Tuning a minibinder against a ThuA-like domain

Our starting design is a helical minibinder of 94 residues that lies across a patch of loops on its target, a ThuA-like domain-containing protein. All the structures and binding effects described here are computed, not measured.

Target sequence: MSGVVLFSGGGDYVDPWHPFVETSAVVADILRDEGFSVDTVLTVDELAERSRGADLLVVNAGGGPQAHPRDADLRAAVDGHTGGLLALHVAATLLPEGDSWEARLGGRWVRGHSMHPERGPIRLVRAEGTSAAELPAVIDTVDEAYSWLRVTGETRVLYRQEYGGEAHPVAWVRDGAAGRSAYSALGHDVEAYDSPAVRALVGRLARWASEPL

Starting binder: VNIRYMTHKELMELLKELIERYKDSDNEDIKKIVDFIEFVLEKYGDDEEIMKYKMFNLFYNIGEGYDFGDFNLTEEEFEIIMYILNKMEEEFEQ

Structure prediction before any mutation:
């Protein structure tokens, strides 16, 4: 049985913008439907305690422009995790100091550069050359269209969304030295997950990321 | 060299005034903001480091998101929030 630790921003990393308790519950349901055993944790102490043996770490939490007081411990817990990683939405802002999170994740929200328009209908289009043929060609949902995310050169983009005349990477995977990583920019609130295609994307990313290199 | 620090007491006074001003507001967005401030004060008010982080993060993100259309704040509400942020930014630039 594949085990997941889901780090939720409903605790130590709470913010006023994201309903992390509700979105983490939806994500946990998606993961259980994929056959995972899911342990949702709200604190860095719980994460450090429970993530060491997990097959997959799922991160549904974000950061600010400066290091969170718990970031040193959070980084240590992530570094100690030897399984896969799936990060969601605002997690692209996590651990702003240094470059290890960006390197592990394969990209980042760049303060002062990345942006999104007002939350609304968005369309993701599958990138050419995607090896996961069962992924939908198009994903429609209601969410924030994350634009101008930085993506590393070793990252394989799975989906883009059009904004301002450009096609922006918004979901990707990465084979890293520490294990597989996947990211989806979707998931501001539960409305994003009303789309069956969004649920399928998250489930497929989790399955892929949990597999050994 | 004049280095000004916003003390924890000064921050708490500004936060309490913000709450008093808008706690009964019909504007959902300012109400959500002050409700979050009350939550943080109740849970973290004795932890100066975490409290300052949570408030700085809150106000910084309001400043960033205001241009995104994330908040329906009046000009007065936004200016008050940016005043607090600017005072906090002076502290963090140390």
């Amino acid at each position: 049985m594949s085990g997941v630790v889901l780090f939720s921003g409903g605790g130590d990393y709470v913010d006023p913008w994201h309903p992390f308790v509700e979105t983490s519950a939806v994500v946990a349901d998606i993961l259980r439907d994929e056959g995972f055993s899911v342990d949702t944790v709200l604190t860095v102490d719980e994460l450090a305690e429970r993530s060491r043996g997990a097959d997959l770490l799922v991160v549904n939490a974000g950061g600010g422009p400066q290091a969170h007081p718990r970031d040193a411990d959070l980084r240590a817990a992530v570094d100690g995790h030897t399984g896969g990683l799936l990060a969601l939405h605002v997690a692209a802002t996590l651990l702003p100091e240094g470059d290890s999170w960006e390197a592990r994740l394969g990209g980042r929200w760049v303060r002062g550069h990345s942006m999104h328009p007002e939350r609304g209908p968005i369309r993701l289009v599958r990138a050419e050359g995607t090896s996961a043929a069962e992924l939908p060609a198009v994903i429609d949902t209601v969410d924030e269209a994350y634009s101008w995310l930085r993506v590393t050169g070793e990252t394989r983009v799975l989906y883009r969304q059009e904004y301002g005349g450009e096609a922006h990477p918004v979901a990707w995977v990465r084979d890293g030295a520490a294990g597989r990583s996947a990211y989806s920019a979707l998931g501001h609130d539960v409305e994003a997950y009303d789309s069956p295609a969004v649920r399928a994307l998250v489930g497929r990313l989790a399955r892929w990321a949990s597999e050994p290199l | 060299v004049n280095i000004r620090y916003m003390t924890h007491k000064e921050l708490m006074e500004l936060l309490k005034e913000l709450i008093e001003r808008y706690k009964d507001s019909d504007n959902e967005d300012i109400k959500k903001i002050v409700d979050f401030i009350e939550f943080v004060l109740e849970k973290y008010g004795d932890d100066e480091e975490i409290m300052k982080y949570k408030m700085f993060n809150l106000f910084y993100n309001i400043g960033e998101g205001y241009d995104f259309g994330d908040f329906n704040l009046t000009e007065e509400e936004f200016e008050i929030i940016m005043y607090i942020l600017n005072k906090m930014e002076e502290e963090f630039e140390q």

The binder's third helix makes most of the contacts, touching the target's Asp12 to Trp17 loop, its Gly64 to Pro69 loop and its Arg111. The second helix adds Phe36, and a binder loop reaches the target's Trp17, Met115 and His116. Each mutant makes one swap in the template, meaning the best design so far, and is compared with it.

The binder's Glu49, on the third helix, rests against the target's Pro69. Does E49L compromise binding?

Result: Yes, predicted binding is compromised, and Glu49 stays. The mutant has no reliable docked position, so the cause is unclear, though leucine may be too greasy for a partly exposed spot.

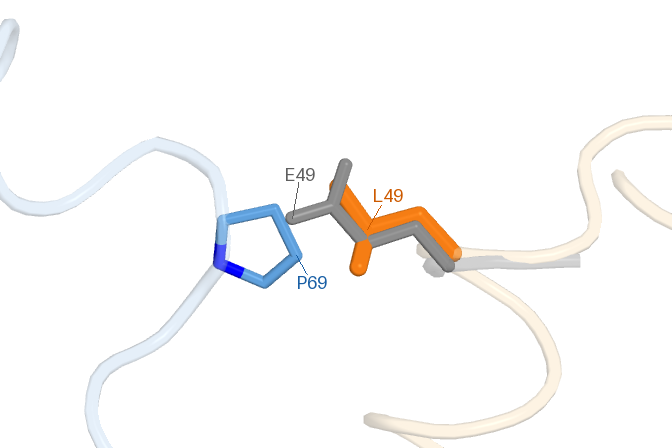
E49L near the target's Pro69, with the old side chain in gray, the new one in orange and the target in blue. Each close-up shows one of several predicted models, with close polar atoms joined by dashes; the text follows the consensus of the predictions, so the two can differ.

Lys32, on the binder's second helix, grazes the target's Pro16. Say we engineer K32M: gain, loss or no real change?

Result: No real change is predicted, so we keep lysine. Methionine reaches the target's Trp17, but that contact seems to add little.

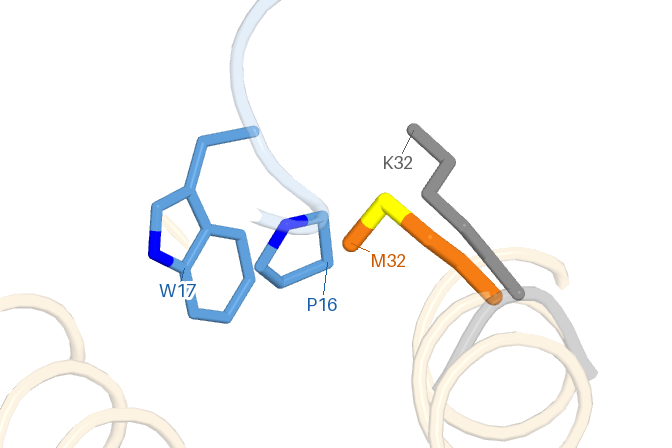
K32M with the target's Pro16 and Trp17.

One turn along, the binder's Phe36 covers the target's Val14, Asp15 and Pro16. Where does F36R stand relative to the template?

Result: Far behind in predicted binding, with no convincing complex. A flexible, charged arginine probably cannot replace a flat ring on this largely nonpolar patch.

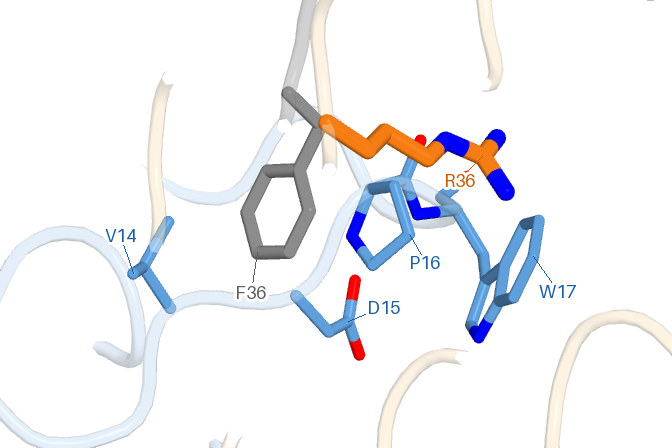
F36R laid onto the earlier pose, with the target's Val14 to Trp17.

Lys54, on the binder's third helix, hydrogen bonds to the backbone of the target's Asp12 and Val14. Is K54H harmful or helpful?

Result: Helpful, the prediction says, and this becomes the template. Histidine only brushes those two residues, so its own contacts don't explain the gain. Elsewhere, the binder's Asp70 is no longer close to the like charge of the target's Glu144, which may contribute.

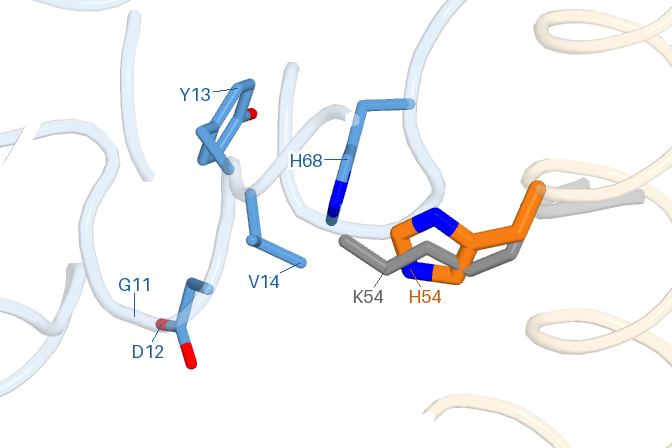
K54H with the target's Gly11 to Val14 and His68.

In this template, Phe92 on the binder's fourth helix leans on the target's Gln66. Does F92T weaken binding?

Result: No, predicted binding is intact, and the template stands. Threonine makes no lasting contact. The binder's Phe56 also loses the target's Pro65, and its Asn61 and Glu64 lose their bonds to the target's Arg111, all at no evident cost.

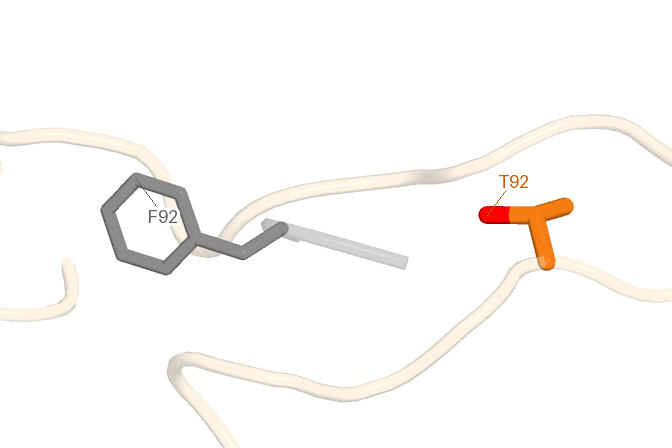
F92T, with the old binder laid onto the new pose and no target residue near enough to draw.

Say we replace that same ring beside Gln66 using F92Q. Should we expect a gain, a loss or neither?

Result: No real change in the model, so Phe92 remains. Glutamine hydrogen bonds to Gln66, while the binder's His54 settles against the target's Val14 and its Phe68 leaves the target's Met115. Position 92 looks peripheral, since three quite different side chains fare alike.

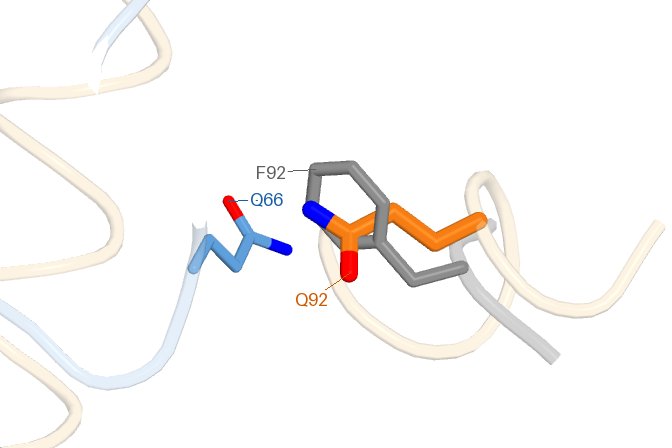
F92Q with the target's Gln66.

Back to the binder's Phe36, over the target's Val14 to Pro16. How does F36L compare with the template?

Result: It falls behind in predicted binding and is dropped. No dependable pose emerges. Leucine is hydrophobic too, so the ring's size and flat shape probably matter.

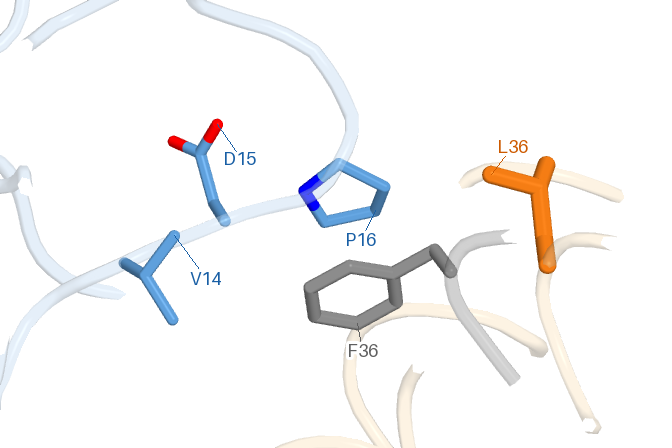
F36L with the target's Val14, Asp15 and Pro16.

F36E trades the same ring, on the same three residues, for an acid. Harmful or helpful?

Result: Very harmful, by prediction, and the docking is again uncertain. Glutamate would remove the nonpolar cover and put a negative charge near the target's Asp15.

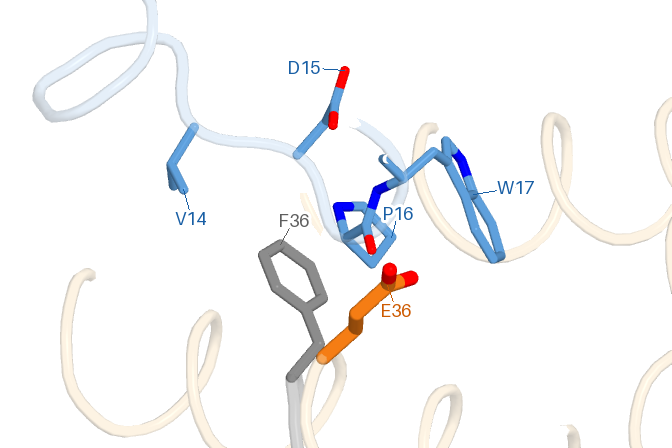
F36E laid onto the earlier pose, with the target's Val14 to Trp17.

Leu58, on the binder's third helix, nestles against the target's Pro16 and Trp17. Does L58K compromise binding?

Result: Yes, predicted binding suffers badly, so leucine stays. The model cannot place this mutant with confidence. Burying a charge against two rings is likely to be costly.

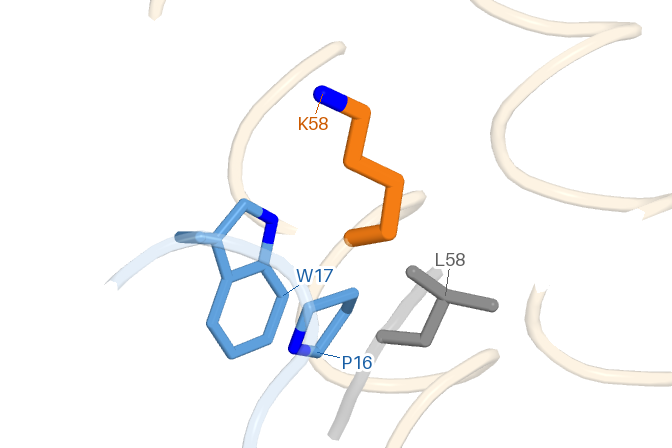
L58K with the target's Pro16 and Trp17.

Asp70, in the binder's loop, skims the target's His116, Pro117 and Glu118. Say we make D70G: gain, loss or no real change?

Result: No real change is computed, and the template is kept. Glycine holds no steady contact, and the binder's Ile62 slips off the target's Trp17. The aspartate was apparently contributing little.

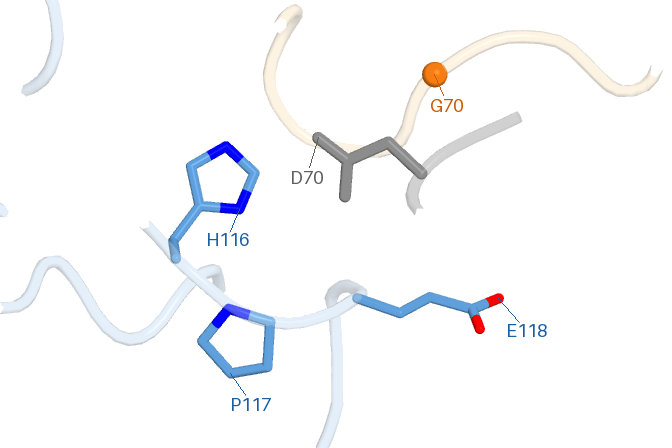
D70G with the target's His116, Pro117 and Glu118.

Tyr53, on the binder's third helix, hydrogen bonds to the backbone of the target's Gly64 and lies along Ala67, His68 and Pro69. Where does Y53G stand?

Result: Far behind the template in the prediction, without a trustworthy pose. Glycine gives up both the ring and its hydrogen bond, and may loosen the helix too. This mutant cannot separate those effects.

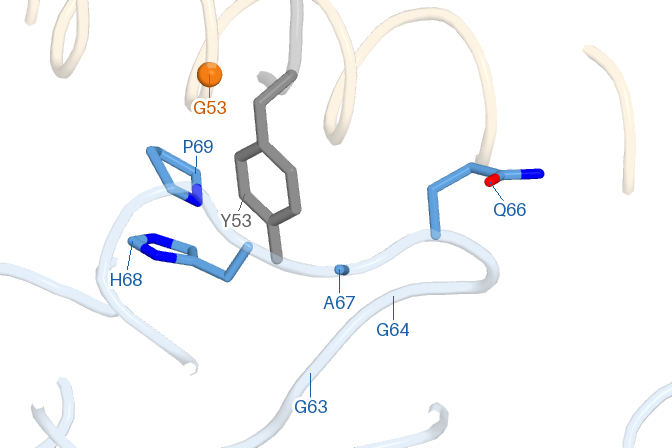
Y53G with the target's Gly63, Gly64 and Gln66 to Pro69.

A turn earlier, the binder's Ile50 touches the target's Pro69. Is I50M harmful or helpful?

Result: Helpful, according to the model, and it joins His54 in the template. Methionine contacts the target's His68 as well as Pro69, so its longer, unbranched chain probably fits this loop better. The gain comes even though the binder's Asp70 is near the target's Glu144 again.

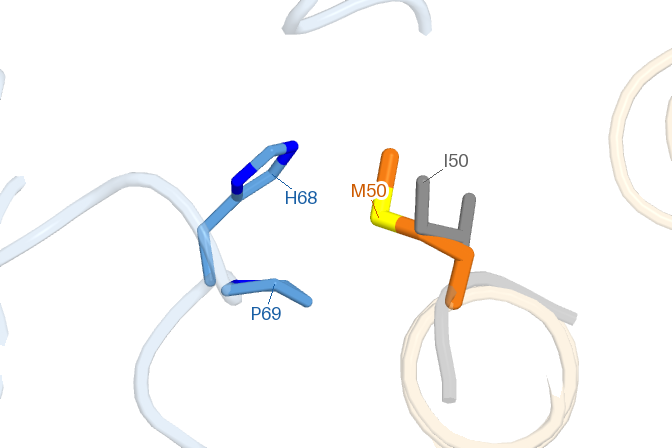
I50M with the target's His68 and Pro69.

Phe56, also on the third helix, sits against the target's Pro65 and Gln66. Does F56L hurt binding?

Result: Yes, predicted binding weakens, and the ring stays. Leucine only grazes Gln66 and seems too small to cover the proline. The binder's Phe39 and His54 pick up the target's Val14, but its Asn61, Ile62 and Phe68 lose the target's Arg111, Trp17 and Trp109, respectively.

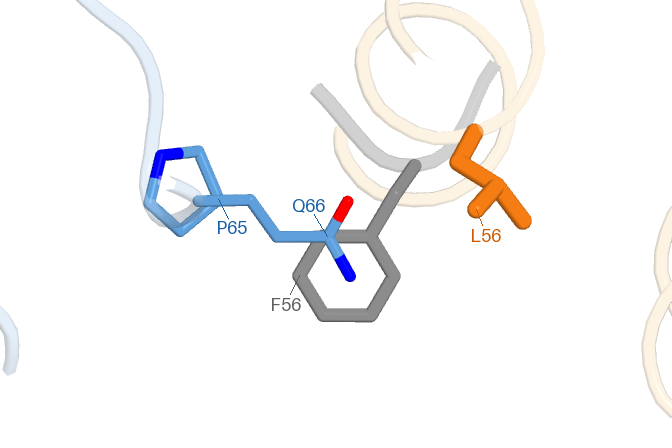
F56L with the target's Pro65 and Gln66.

With the binder's Asp70 close to the target's Glu144, say we engineer D70N. Gain, loss or no real change?

Result: A large predicted gain, which we carry forward. Asparagine hydrogen bonds to the backbone of the target's His116 and Glu118. Glycine also removed the charge without helping, albeit in an earlier template, so the amide's bonds probably matter beyond any relief of repulsion. Elsewhere, the binder's Lys32 gains the target's Trp17 and its Glu64 bonds to Trp109, while its Asn61 loses Arg111 and its Phe68 loses Trp109 and His116.

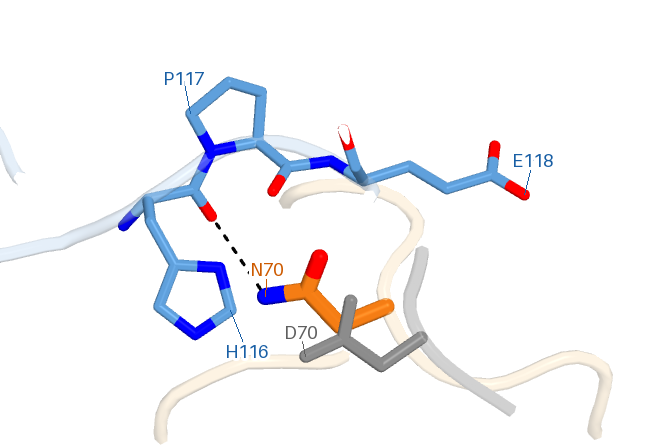
D70N with the target's His116, Pro117 and Glu118.

The binder's Phe36 now rests on the target's Asp15 and Pro16. Where does F36Y stand relative to the template?

Result: Behind it in predicted binding, so phenylalanine stays. Tyrosine touches the same two residues. The binder's Asn61 regains Arg111, but the new Lys32 and Glu64 interactions disappear. The added hydroxyl may be hard to accommodate and nudge the fit.

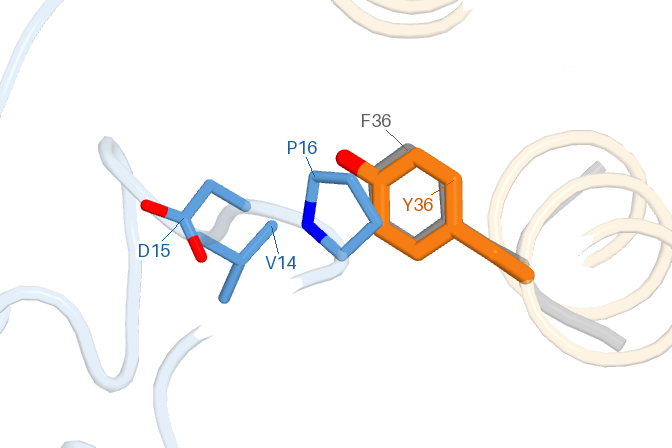
F36Y with the target's Val14, Asp15 and Pro16.

The best design overall carries K54H, I50M and D70N. It is predicted to bind far better than the start, with a confidently modelled interface.

Final binder: VNIRYMTHKELMELLKELIERYKDSDNEDIKKIVDFIEFVLEKYGDDEEMMKYHMFNLFYNIGEGYDFGNFNLTEEEFEIIMYILNKMEEEFEQ

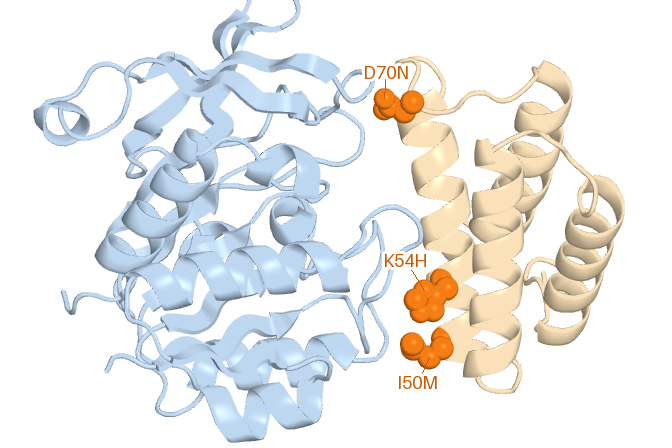
The final complex, with the target in pale blue, the binder in pale orange and the changed side chains as orange spheres.

So what does this target want? The predictions favor nonpolar cover for its Pro16 and Trp17, from phenylalanine at binder position 36 and leucine at 58. Along its Gly64 to Pro69 loop, they favor tyrosine at 53, phenylalanine at 56 and methionine at 50, with glutamate preferred to leucine at 49. Histidine beats lysine at 54, and position 70 does best with a neutral amide that can bond to the target's backbone.

Binder positions 32 and 92 tolerate the swaps tried. Tyr60, Asn61, Ile62, Glu64, Phe68 and Phe71 of the binder also make contact, but their importance is untested. The predictions argue against charges at 36 and 58, against shrinking the aromatic side chains at 36, 53 and 56, and against even an extra hydroxyl at 36.